Designing a minibinder against a Micropruina glycogenica acetyltransferase

The target is a GNAT family acetyltransferase from Micropruina glycogenica.

Target sequence: MSARCTLILRPLTAADEVPMRRMQAELAAEGFDLLPEGHTWAEVMGRAEREASGVDLEPGRVRADFLVAEVGRDVVGRASVRYALTDWLHHYGGHIGYAVAPAHRLKGYAGEMLRQSLQRLAAAGVDRALVTCDEGNVGSARVIEGAGGVLENVVDVGGGLMRRRYWIDVFTHA

Starting binder sequence: MTKDEIRELLKKQLDEFFEEKGETSKSKRAKYLFWAEKLLEKAEKEGDLNAEKLEEIEYKIFESGNYEAEIQ

All structures and outcomes here are model predictions, and none comes from an experiment.

With the starting binder as the template, what do the loop substitutions N66A and I71P do? The design ranks better and becomes the template. Position 66 has no steady contact before or after, but P71 packs against target W88, which I71 did not. The pose shifts: binder E70 and Q72 gain hydrogen bonds to target R61 and E51, while binder K31 leaves the like charge of R61 and K28 loses its salt bridge to target E37. Proline may steady the tail, though the two substitutions are not tested apart.

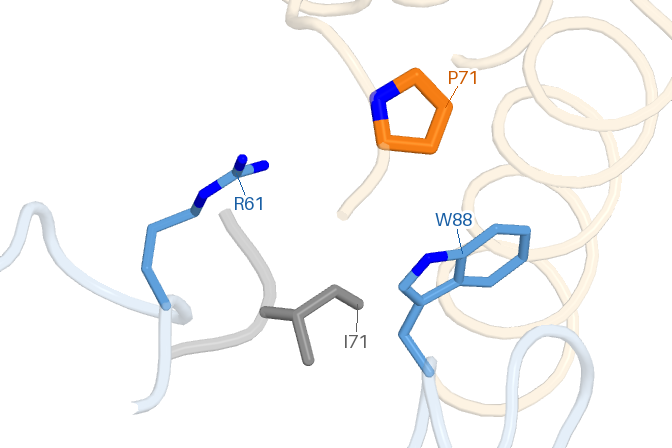
I71P with target R61 and W88, the old binder laid onto the new pose; old side chains are gray, new ones orange and target residues blue. Here and below, any dashes link polar atoms that lie close in one sampled model; only those that persist from model to model count as bonds in the text.

How does the template respond to S27Y and F34Y in helix 2, with A69V in the tail? The predicted effect is negative. Y27 adds target D33 and W88 to serine's contact with Y92, Y34 keeps phenylalanine's partners, and position 69 stays out of contact. Despite new salt bridges elsewhere, binder A30 and P71 both lose W88, and T24 loses its hydrogen bond to the backbone of target A28. The bulky Y27 may be displacing other residues from W88.

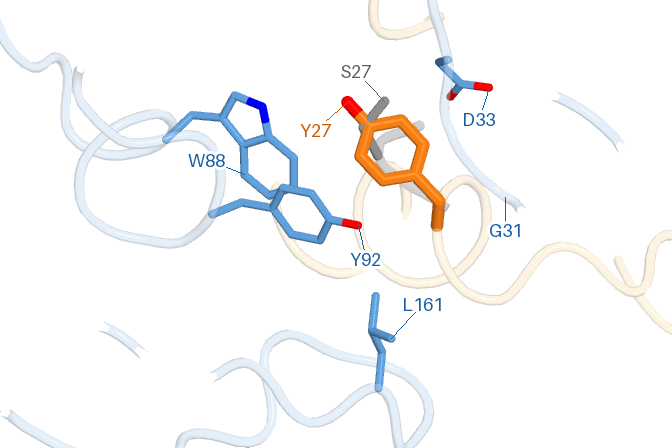
S27Y with target G31, D33, W88, Y92 and L161.

What follows from A30L in helix 2 and Q72M at the C-terminus? The design ranks far worse, and the model cannot place it reliably. In the template, A30 nestles against target W88, Y92 and V157, while Q72 hydrogen-bonds to target E51, R82 and the V62 backbone. Leucine could crowd the first site, and methionine lacks glutamine's amide for the second, but their shares are unknown.

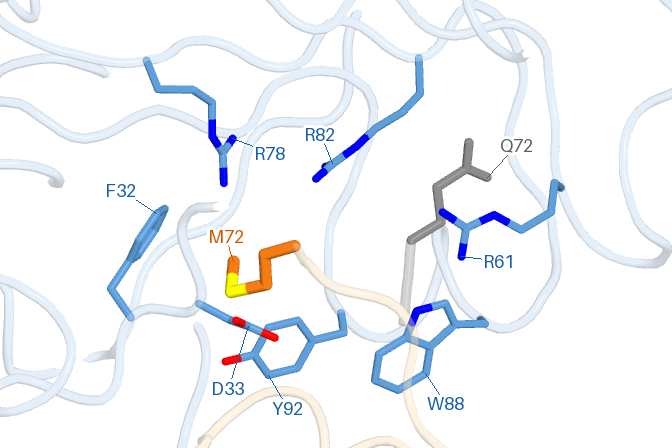
Q72M laid onto the earlier design's pose, with target residues including D33, R61, R82 and W88.

What about A30M alone? Predicted affinity falls. Methionine keeps alanine's contacts with target W88, Y92 and V157 and reaches G158 and L161 as well. Touching more residues brings no benefit here, which suggests that a small side chain fits this face of helix 2 best.

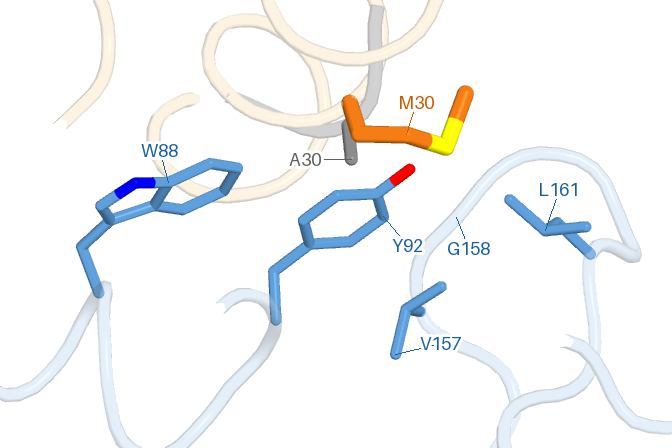
A30M with target W88, Y92, V157, G158 and L161.

Where do T24F, F34V and Q72K lead? The predicted effect is strongly negative, and the binding pose becomes uncertain. The substitutions remove the loop hydroxyl near target A28, the helix 2 ring lying against target D87, W88 and H91, and the terminal amide. Lysine also brings positive charge to a position beside target R61 and R82. Any of these could contribute.

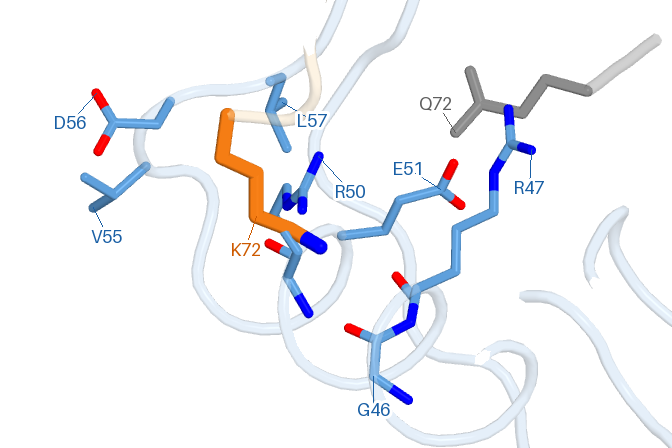
Q72K laid onto the earlier design's pose, with target residues including R47, R50 and E51.

How does Q72E fare by itself? It ranks worse. Glutamate keeps the backbone hydrogen bond to target R82 but gives up E51, R61 and V62 for F32, D33, Y92 and a salt bridge with R163. Binder P71 also comes off target W88. Glutamate cannot donate side-chain hydrogen bonds as glutamine does and would repel E51, which may explain why the tail settles elsewhere.

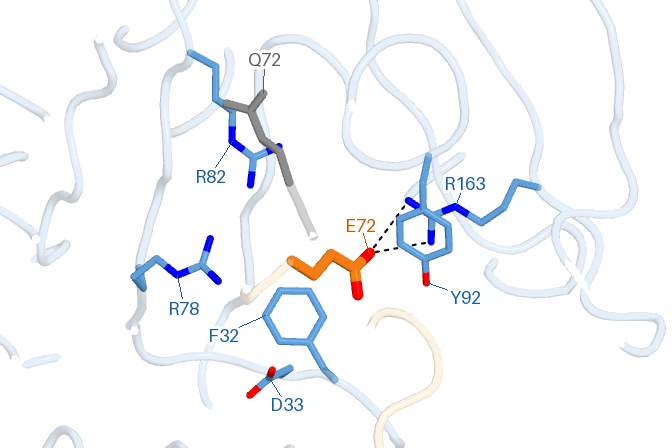
Q72E, the old binder laid onto the new pose, with target residues including D33, R82 and R163.

What happens with E70I in the same tail? Predicted affinity drops. E70 lies against target P36 and E37 and hydrogen-bonds through its backbone to R61, whereas I70 makes no lasting contact. The substitution removes a negative charge near target D33 and E37, but P71 loses W88 and Q72 loses its bonds to target V62 and R82. The tail seems to hold as a unit.

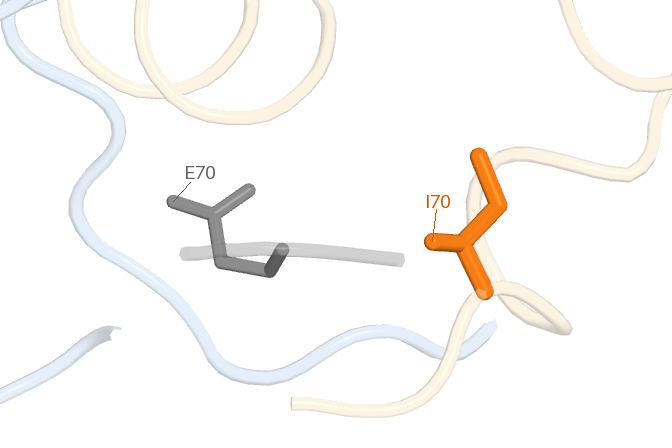
E70I, the old binder laid onto the new pose, with no target residue close enough to draw.

What is the effect of K11R in helix 1, with T24G and S25N in the loop before helix 2? The design ranks below the template. Arginine only grazes target G159, where lysine packed. G24 loses the hydrogen bond to target A28, N25 loses serine's contact with target D33, and the backbone bond between binder K26 and target G31 disappears. A more flexible glycine loop is one possible cause.

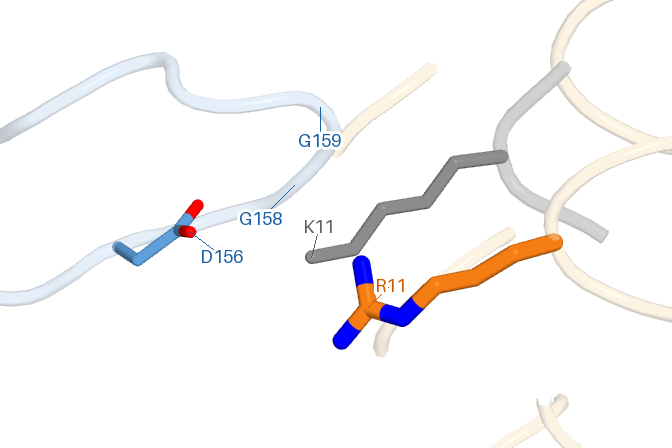
K11R with target D156, G158 and G159.

How does K31W in helix 2 compare? Predicted affinity rises sharply, and this design becomes the template. Both lysine and tryptophan pack against target W88, but an indole offers a broad, rigid, largely nonpolar surface, which probably suits that aromatic partner better. Binder K28 also gains a salt bridge with target D33.

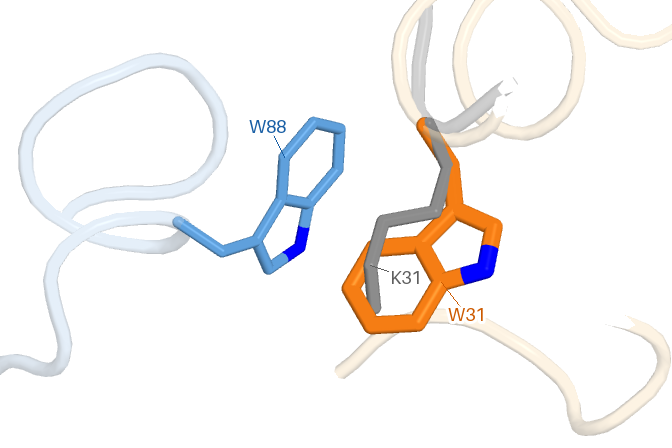
K31W with target W88.

What comes of pairing W31K with A69K? The design ranks far worse. K31 still touches target W88 but sits near the positive R61. Position 69, previously out of contact, forms a salt bridge with target E58 while approaching the like charge of R47. Losing tryptophan could account for the fall, given the preceding design, so A69K itself is hard to judge.

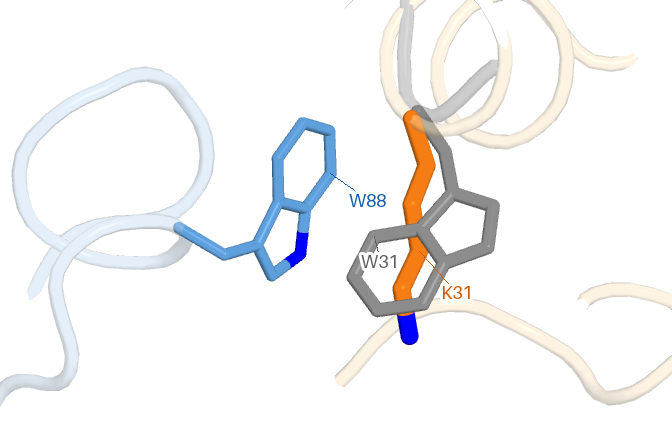
W31K with target W88.

How do K28I in helix 2 and P71F and Q72I in the tail perform? Their predicted effect is strongly negative. I28 touches target D33 but cannot form lysine's salt bridges with D33 and E37. F71 loses target W88, and I72 merely brushes R61, without glutamine's hydrogen bonds. Hydrophobic side chains appear to be a poor trade for these polar contacts.

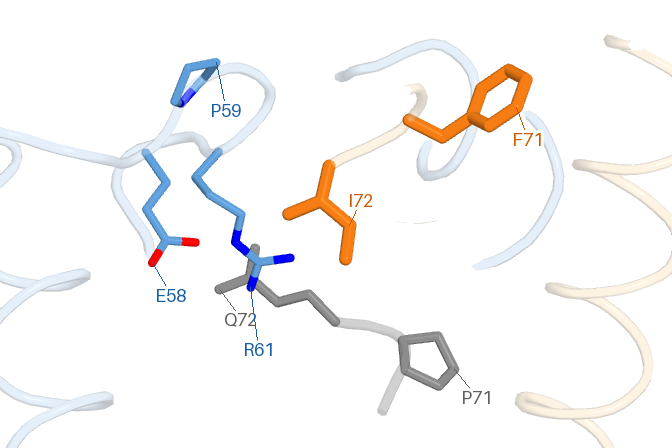
Q72I and P71F, the old binder laid onto the new pose, with target E58, P59 and R61.

What do E23R, S25T and K26R do where the loop enters helix 2? Predicted affinity falls steeply. R23 turns a repulsion from target E37 into a salt bridge, and T25 adds target G31 and F32 to serine's contact with D33. R26 keeps lysine's contacts, including the salt bridge with target D134. These changes look favorable, so the contacts do not explain the result.

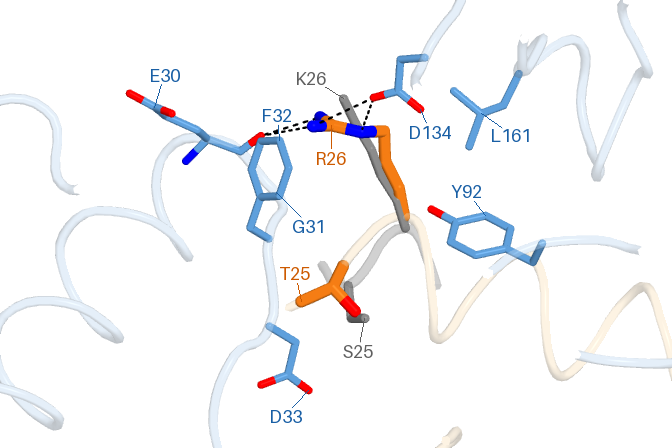
K26R and S25T with target residues including G31, F32, D33 and D134.

What results from the loop substitutions T24Y and P71L? The design ranks far below the template. T24 only skims target A28 and G31 in this template, and tyrosine has no stable contact. L71 still packs against target W88, but binder S25 loses target D33 and E70 loses target P36. Both loops may be disturbed, though neither substitution can be singled out.

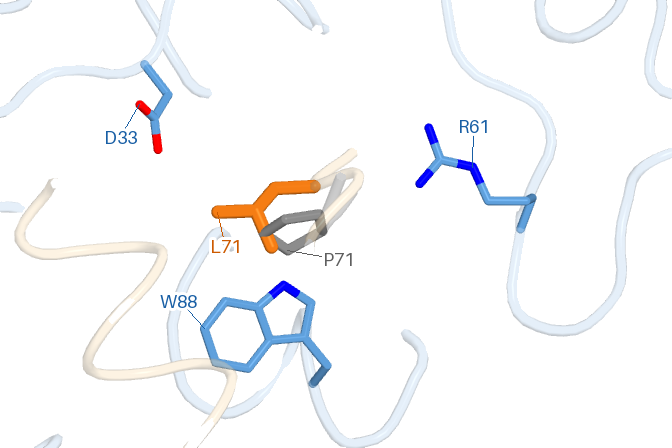
P71L with target D33, R61 and W88.

And P71M on its own? The predicted effect is negative. Methionine keeps target W88 and adds a backbone hydrogen bond to R61, and binder K38 gains a salt bridge with target D87. However, K28 loses its bridge to target D33, and E70 again loses P36. Since touching W88 is not sufficient, proline's value may lie in restricting the tail's backbone.

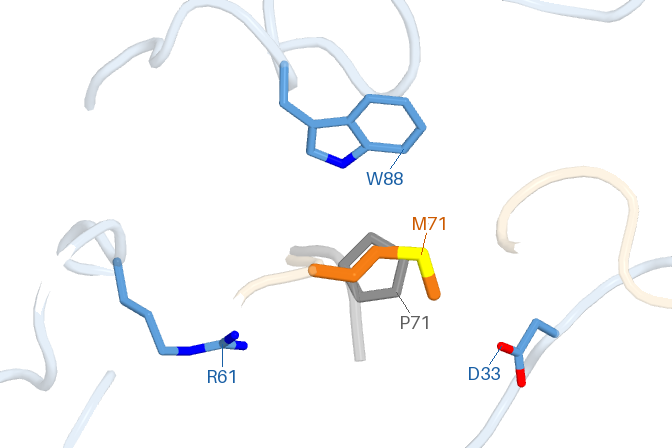
P71M with target D33, R61 and W88.

How does the combination of K28E, E70A and Q72R rank? It ranks far worse, with no dependable pose. In the template, K28 pairs with target D33 and E37, which glutamate would be expected to repel. Alanine trims the side chain lying on target P36, and arginine puts positive charge at a position near target R61 and R82. The individual effects cannot be separated.

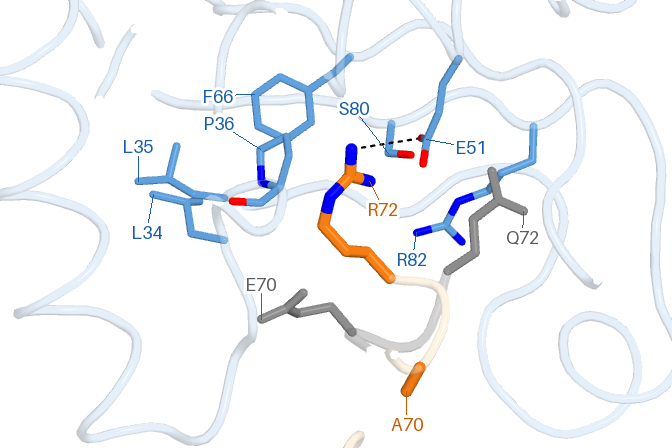
Q72R and E70A with target residues including P36, E51 and R82.

What about L9A in helix 1, with K26H and L33A in helix 2? Predicted affinity rises, and the design becomes the template. Position 9 stays away from the target. H26 keeps the backbone bond to target G31 and the packing on G31 and L161, loses a hydrogen bond to the E30 backbone, and meets D134 with a hydrogen bond in place of a salt bridge. A33 only grazes target V157 and G158, whereas leucine packed on G158. Smaller side chains may let the helix settle better, but the contacts give no clear reason.

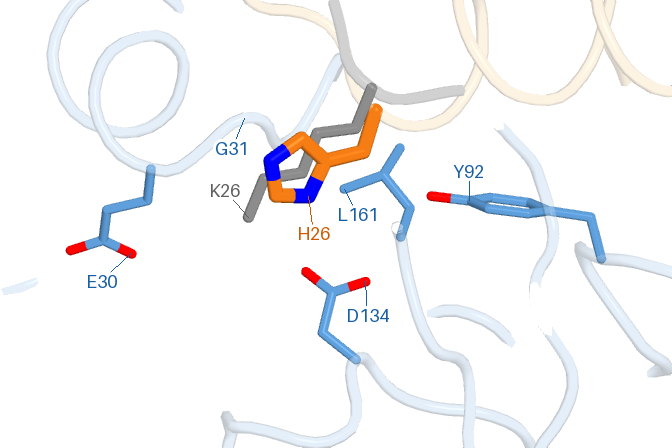
K26H with target E30, G31, Y92, D134 and L161.

This design is the best overall. It carries L9A, K26H, K31W, L33A, N66A and I71P, ranks far better than the start, and has a confidently predicted interface.

Final binder sequence: MTKDEIREALKKQLDEFFEEKGETSHSKRAWYAFWAEKLLEKAEKEGDLNAEKLEEIEYKIFESGAYEAEPQ

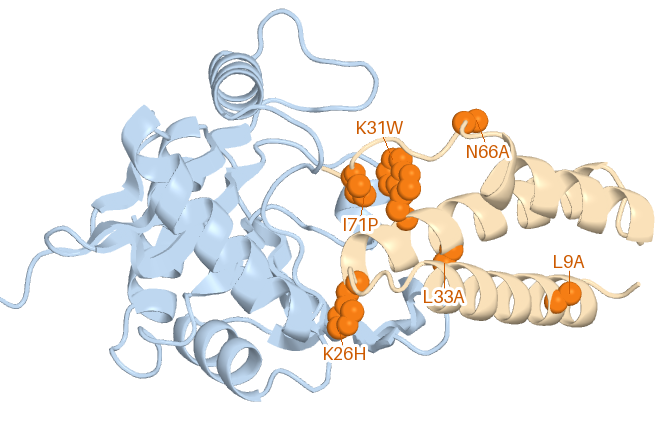
The final complex, with the target pale blue, the binder pale orange and side chains that differ from the start as orange spheres.

The predictions favor a binder that surrounds target W88, using a small A30, aromatic W31 and F34, and P71 from the tail. Tryptophan at 31 is the best-supported single gain. Beside this patch, they favor small polar residues at binder positions 24, 25 and 27, a positive K28 facing target D33 and E37, and a residue at 26 that can hydrogen-bond to target D134, although the evidence for these comes from combined substitutions. In the tail, they favor E70 against target P36 and R61, a rigid P71, and a neutral Q72 whose amide and backbone reach target E51, V62 and R82.

The predictions discourage extra bulk at binder position 30, and possibly at 24 and 27, along with loss of the positive charge at 28 and the replacements tried at 70 to 72. Added contacts and salt bridges often accompany a lower rank here, so preserving the fit around W88 and the tail's hydrogen bonds appears to matter more.